Student: The target is a trypsin from Mycobacteriaceae, a serine protease. Its surface around the active site is rich in loops and polar groups that water already satisfies. What can a small binder offer in place of that water?

Here is the target: MSVASRLCGGLGMAALAAVTLAPSALADGPLVFPGMEIIQGTQSCTLGFVDPDARFGLTAGHCAMDTDGPVYDSAGNVIGVLVIAGSNLRDGDRIDGTKYVIDYEAIKFRNDVAINDILPNGIRLERGSGIQPHTGLPVCRNGVTTGESCGTVTTVNNGWFEIDGLPADHGDSGSPVYAITSPGHGAIVGIARGTTRSVETGVVQTTAISWSTVVNQLREDLEKAPDAPPPPGHSPAPTTLPAPEDATFA

And here is the starting minibinder, of 67 residues: MEEPFFYISGELKEKFIDFLKKEGYPEDYIKKLIFFVSMSYDFKDKTDEEAFEILKNQNKERIIYNF

The predicted pose of the binder on its target:
Amino acid sequence: MSVASRLCGGLGMAALAAVTLAPSALADGPLVFPGMEIIQGTQSCTLGFVDPDARFGLTAGHCAMDTDGPVYDSAGNVIGVLVIAGSNLRDGDRIDGTKYVIDYEAIKFRNDVAINDILPNGIRLERGSGIQPHTGLPVCRNGVTTGESCGTVTTVNNGWFEIDGLPADHGDSGSPVYAITSPGHGAIVGIARGTTRSVETGVVQTTAISWSTVVNQLREDLEKAPDAPPPPGHSPAPTTLPAPEDATFA
Amino acid sequence: MEEPFFYISGELKEKFIDFLKKEGYPEDYIKKLIFFVSMSYDFKDKTDEEAFEILKNQNKERIIYNF
């Protein structure tokens, strides 16, 4: 006649419940970071840059080509809205390096999303002053489809540049292009947007819009829309070429 | 100005200007392009032929695509 046997069976299961109470109180809400997938209408793209203080981000302008305004993460959460987009290219256009090229979008994030400036590979992505794309500059890109890839700038054009050894695929539009400045730190130098094929040789290269060109075009476009709040004063050195008047919003 | 300037000789600069005029570019665009090239490339140890090939590659036609 043991009363202890009936009490031990029931209480033994309570000890296992204590293991399941390990804290999982980590934030479950949406996180915004450079290199994440973003979805607008039918377009899947990569978020290229974030400013945690101003709560805005940058990507390629053609990513907004069929949106009604909301920007989604891959889980279907709305993370922000389109503010301004500009693109002056059509797919398959024949151009040379003297053509001013712009392809950017600015996104205002929701007040309640978490934001960091760390790429999926752990590199902090920063505004850099004094680093301009130039021939021979080693650069890396982090894109949704291809992950991290590194290459070398070959040609610097009117607001855009070409990169050798940097593979790209669908969904990589808007990817940050950055130069390593120190261990764990990258300075953004451009926003990847597509490819070029040489008419003469057939050589294919990845293309990016220069960071200073994106910043200067955004500043100019916000000045033309006085009801929009201005961005914070965080900017790289200005581009060396003025934007042509034919730059457009999408 | 925080960006480094790269070397371009006065003689090579005049050759670039003459080449771009022959190609039909406006003078104010030529001035801006020469400034941009001088900030992007170092011609110090290049022959005139090498330097002109770099300039020509800036002007070569591409077909551009979105990802």

Tutor: It has to replace the hydrogen bonds it displaces and fit closely enough to bury nonpolar surface. All the structures and binding effects we discuss are predictions, and none is a measurement. The starting design has no reliable placement on the target. It serves as the parent sequence, meaning the best design so far, from which a mutant is made and against which it is judged.

Student: What do Y29L and F67S do together?

Tutor: Predicted affinity is about unchanged, so neither is kept. The binder's terminal S67 hydrogen-bonds with target G171, S173 and R193, while its L29 only grazes target T98. These polar contacts bring no evident advantage.

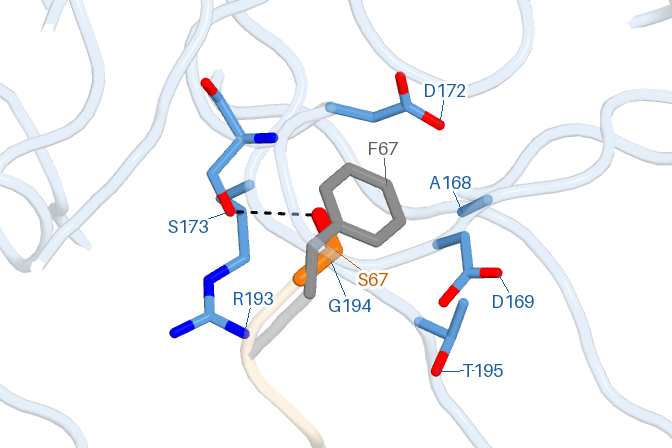
F67S near target D172, S173 and R193, with the old side chain gray, the new one orange and target residues blue. Throughout, dashed lines are the polar contacts of just the one model drawn; the text goes by what most predictions agree on, which may be fewer bonds.

Student: How about K32I with E61I?

Tutor: Predicted affinity is lower, and the parent sequence stays. Two charged binder residues, in the second helix and a loop, become hydrophobic. Neither design has a dependable placement, so contacts cannot explain the drop.

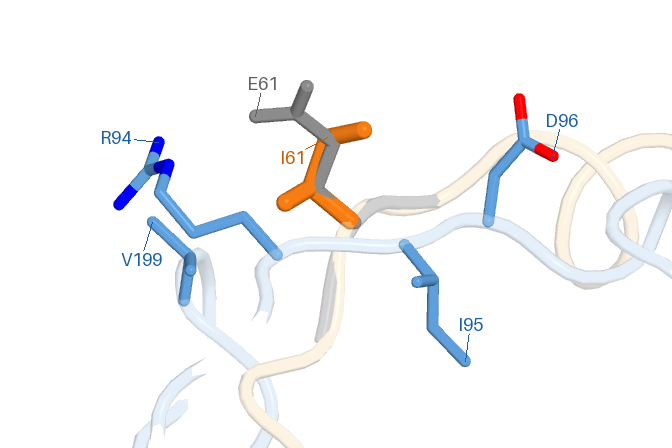
E61I with target R94, I95, D96 and V199.

Student: And E61P with F67I?

Tutor: This mutant has higher predicted affinity and becomes the parent sequence. The binder now sits in a defined position. Its P61 rests against target R94 and V199, with a backbone hydrogen bond to V199. Its I67 nestles among target A168, D169, D172, S173, R193 and G194, while its backbone bonds to target G171 and S173. Proline may steady the loop as isoleucine fills a pocket, but this comparison cannot divide the credit.

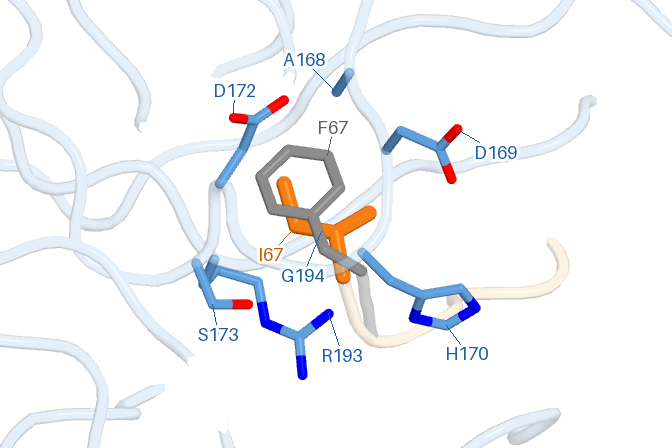
F67I with target A168, D169, S173, R193 and G194.

Student: What happens with Q58M alone?

Tutor: Predicted affinity rises, and M58 is carried forward. In the binder's third helix, glutamine hydrogen-bonds to the backbone of target V156. Methionine gives that up, keeps the backbone bond to target G97 and also lies against that glycine. A nonpolar fit seems to be worth more here than the polar link.

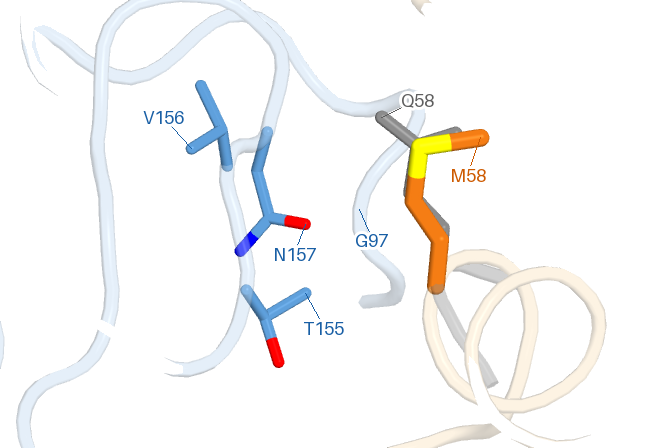
Q58M with target G97, T155, V156 and N157.

Student: What about Y25T with N59H?

Tutor: The pair lowers predicted affinity and is dropped. Binder Y25 leans on target T98, a contact the shorter threonine loses, and H59 merely brushes target D96. Elsewhere, binder F6 leaves target H134, and binder S40 and D42 lose their hydrogen bonds to target T135, so the cost may be spread across the interface.

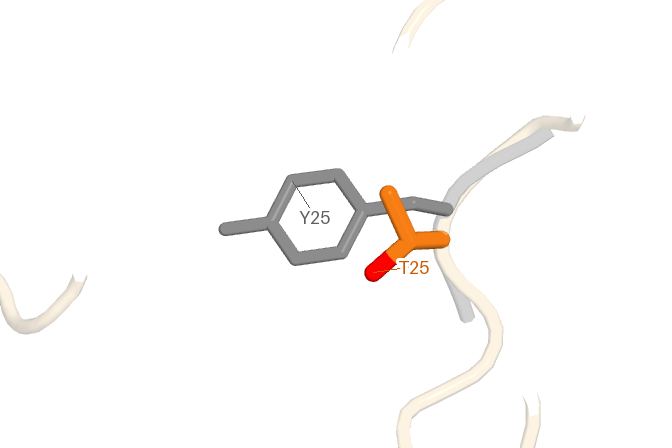
Y25T, with the old binder laid onto the new pose.

Student: How does Y29F with Y65E fare?

Tutor: Predicted affinity is higher, and both join the parent sequence. Binder residue 29 trades target P242, A243 and P244 for T98. In the binder's strand, E65 keeps the backbone pairing with target T195 but lacks the tyrosine's contact with target G92. Binder N66 gains contact with target D91, while binder R62 loses a hydrogen bond to target N157. This mixed exchange offers no clear cause.

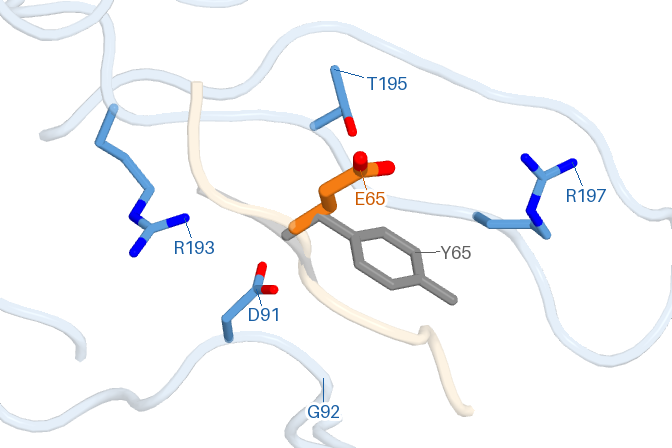
Y65E with target D91, G92, R193, T195 and R197.

Student: What does S40N do?

Tutor: It makes predicted affinity far lower, so serine stays. Asparagine, in the binder's second helix, still touches target V156 but loses the backbone hydrogen bond to target T135. Binder Y41 and D42 also let go of T135, and binder F6 of target H134. Probably the larger side chain keeps this whole patch from seating.

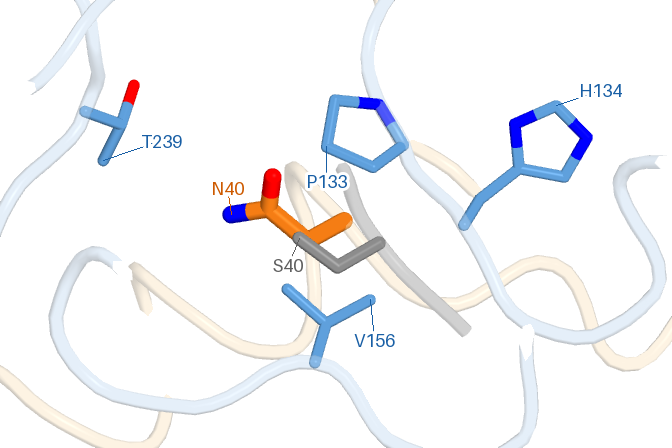
S40N with target P133, H134 and V156.

Student: And P61E, restoring the original glutamate?

Tutor: Predicted affinity falls sharply, and proline is retained. The contacts with target R94 and V199 give way to an uncertain placement, even with binder I67 present. This isolates position 61 as important, perhaps because proline's ring restricts the backbone just before the binder's strand.

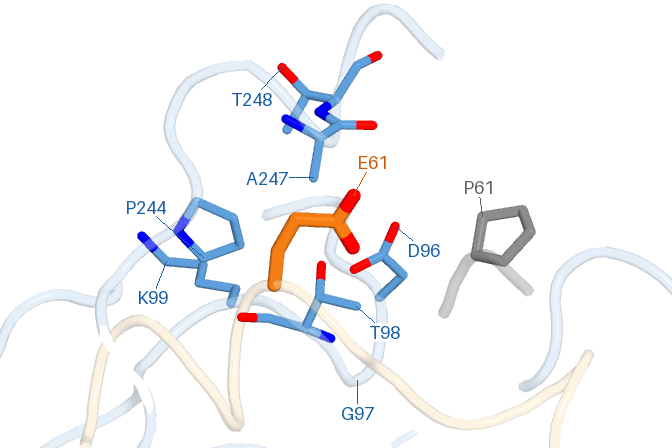
P61E, laid onto the earlier design's pose, with target D96, G97, T98 and K99.

Student: What about P61W at the same position?

Tutor: Predicted affinity is lower, so the parent sequence stands. Tryptophan preserves the contacts with target R94 and V199, including the backbone bond, and adds target I95 and D96. Binder R62 also regains its bond to target N157. Since the extra contacts do not pay, proline's advantage plausibly lies in backbone shape.

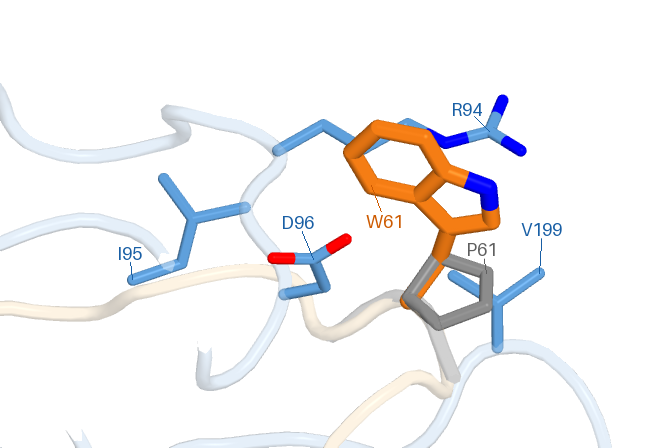
P61W with target R94, I95, D96 and V199.

Student: How do S40L and I63W turn out?

Tutor: They give much lower predicted affinity and are discarded. In the parent sequence, S40 bonds to target T135, while I63 lies against target G92, R94 and V199 and pairs with the backbone of R197. The mutant has no trustworthy placement. Added bulk at either position could be responsible.

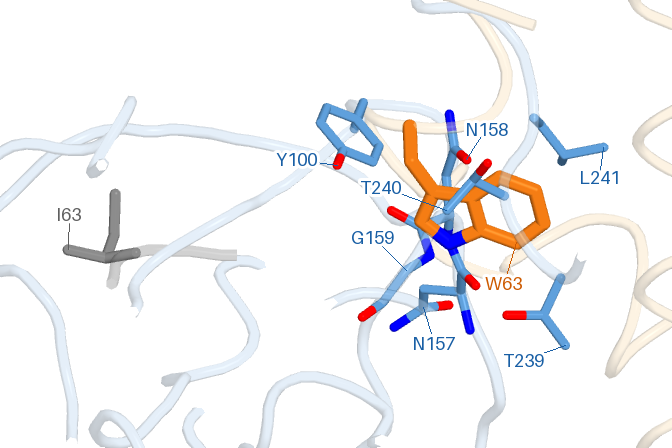
I63W, laid onto the earlier design's pose, with target Y100, N157, N158 and L241.

Student: And Y41I combined with P61E?

Tutor: Predicted affinity is again far lower, and neither is kept. Binder Y41 normally covers target T135, T155 and V156 and hydrogen-bonds to the V156 backbone, but this mutant finds no settled position. P61E has that effect alone, so we learn little about Y41I.

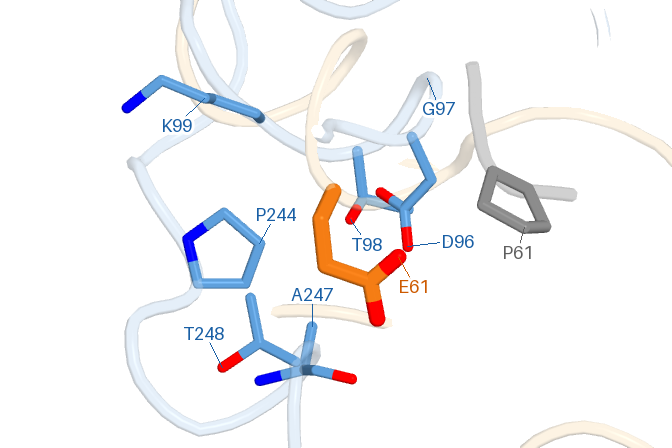
P61E in the double mutant, laid onto the earlier design's pose, with target D96, G97 and T98.

Student: What comes of F6H with M39Y?

Tutor: A large drop in predicted affinity leaves the parent sequence in place. Binder H6 loses the phenylalanine's contact with target H134, while Y39 reaches target L241 and P242, where methionine has no lasting partner. The binder shifts: its D42 gains contacts with target H134 and T135, but its S40 leaves target T135 and V156, and its Y25 leaves target T98. The new contacts apparently do not replace the old.

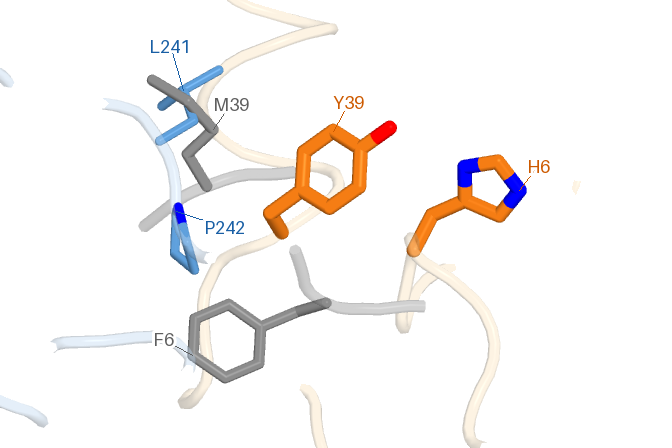
M39Y and F6H with target L241 and P242, the old binder laid onto the new pose.

Student: What about M1I and I64Y?

Tutor: Predicted affinity is much lower, and both are set aside. Binder I1 just skims target V215. In the strand, I64 fits against target L89, I95 and T196. Tyrosine keeps L89 and the backbone bonds to target G92 and D93, but turns toward target R90, R193 and G194, hydrogen-bonding with R193. Despite some gains elsewhere, binder F6 and S40 lose their contacts. The longer, polar side chain may reseat the binder, though it is not tested alone.

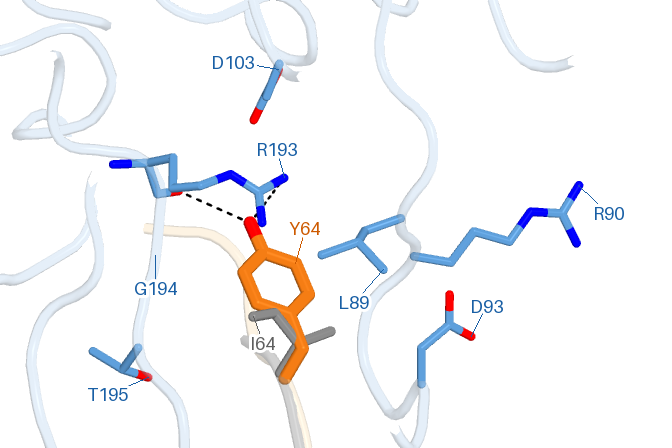
I64Y with target L89, R90, R193 and G194.

Student: How does Y25H with M58K compare?

Tutor: It comes out far lower in predicted affinity and is not adopted. Binder H25 only brushes target D96 and T98. K58 bonds to the backbone of target V156, as glutamine does, which fits a preference for a nonpolar residue there without proving it. Binder L33 and D42 gain contacts, but F6, F36 and S40 lose theirs with target H134, V156 and T135, respectively.

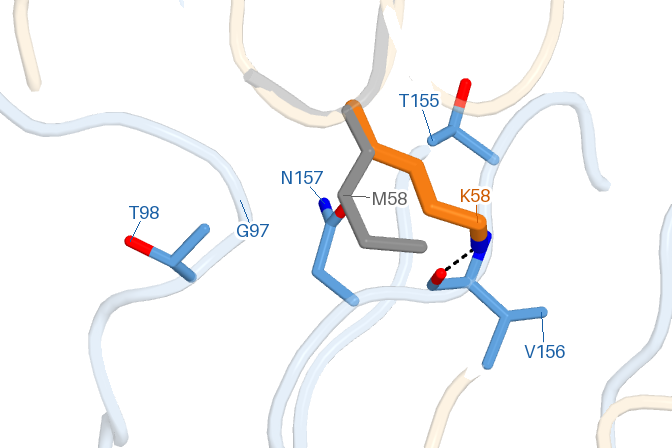
M58K with target G97, T98 and V156.

Student: What do K21R and N59F do?

Tutor: Predicted affinity is far higher, making this the parent sequence. Binder N59 scarcely reaches target D96 and T98, whereas phenylalanine settles against T98, and binder Y25 gives up that contact. Neither lysine nor arginine at 21, in the first helix, holds onto the target. An aromatic ring covering threonine's methyl group is a plausible explanation, but the two substitutions are not separated.

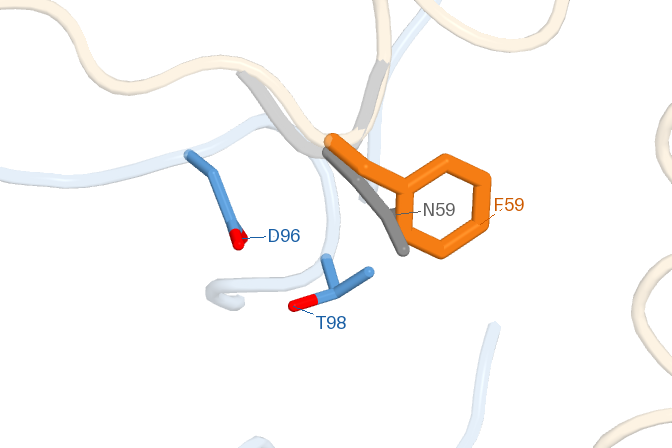
N59F with target D96 and T98.

Student: And F36L?

Tutor: Predicted affinity hardly moves, so phenylalanine stays. Leucine keeps contact with target N157 but not V156, while binder Y25 returns to target T98. This helix position seems to tolerate a smaller hydrophobic residue.

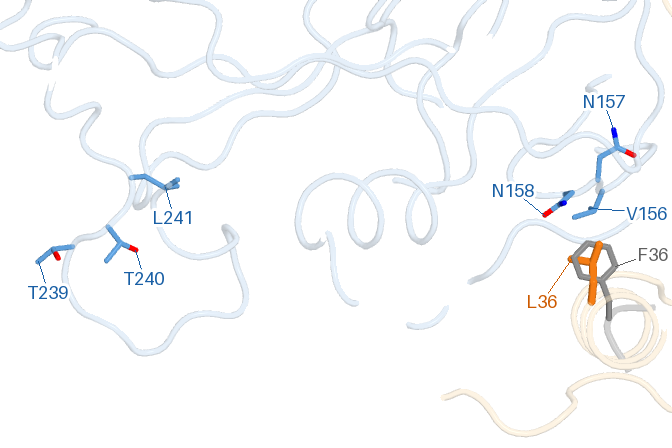
F36L with target V156, N157 and N158.

Student: What about Y41F with R62E?

Tutor: Predicted affinity drops steeply, and neither is carried forward. Binder R62 forms a salt bridge with target E162. Glutamate keeps the backbone bond to target I95, but puts a negative charge beside E162 and loses contact with target R197. Binder F41, lacking the hydroxyl, loses the hydrogen bond to target V156 and most of its packing. Both changes could contribute.

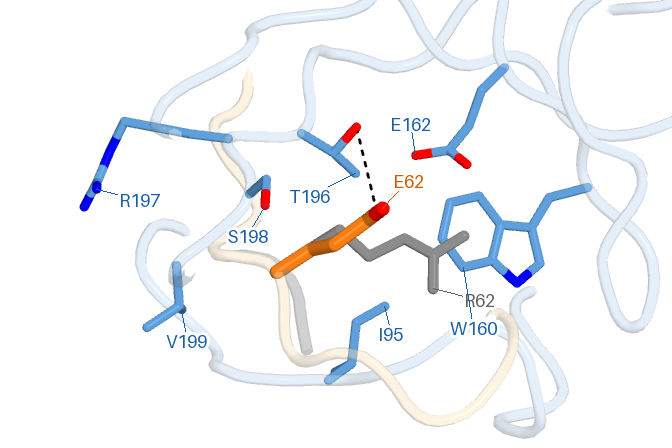
R62E with target I95, E162, T196 and R197.

Student: Which design is best overall?

Tutor: The one carrying K21R, Y29F, Q58M, N59F, E61P, Y65E and F67I. Its predicted affinity is far higher than the starting design's, and its interface is modelled with confidence.

Its sequence is: MEEPFFYISGELKEKFIDFLRKEGYPEDFIKKLIFFVSMSYDFKDKTDEEAFEILKNMFKPRIIENI

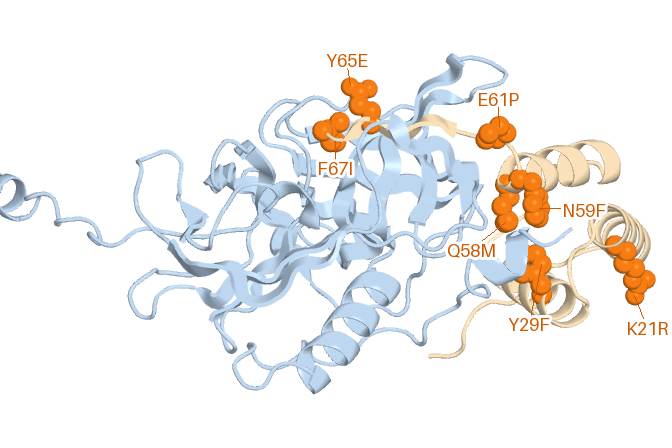
The final complex, with the target pale blue, the binder pale orange and side chains that differ from the start as orange spheres.

Student: So what does this target want from a binder?

Tutor: The predictions favor a strand, binder residues 62 to 66, that hydrogen-bonds through its backbone to target G92, D93 and I95 on one side and T195 and R197 on the other. They favor proline at 61 leading into it, a positive charge at 62 facing target E162, and branched hydrophobic residues at 63, 64 and 67, the last beside target S173. Just upstream, nonpolar M58 and F59 cover target G97 and T98, and binder K60 pairs with target E200.

At a second patch, around target H134, T135 and V156, the favored binder has an aromatic F6, a small S40 and a Y41 with its hydroxyl. The evidence is cleanest at binder positions 40, 58 and 61, where single substitutions isolate the effect. The predictions argue against replacing P61 or enlarging S40 and, less directly, against a negative charge at 62, lysine at 58 or large aromatic rings at 63 and 64.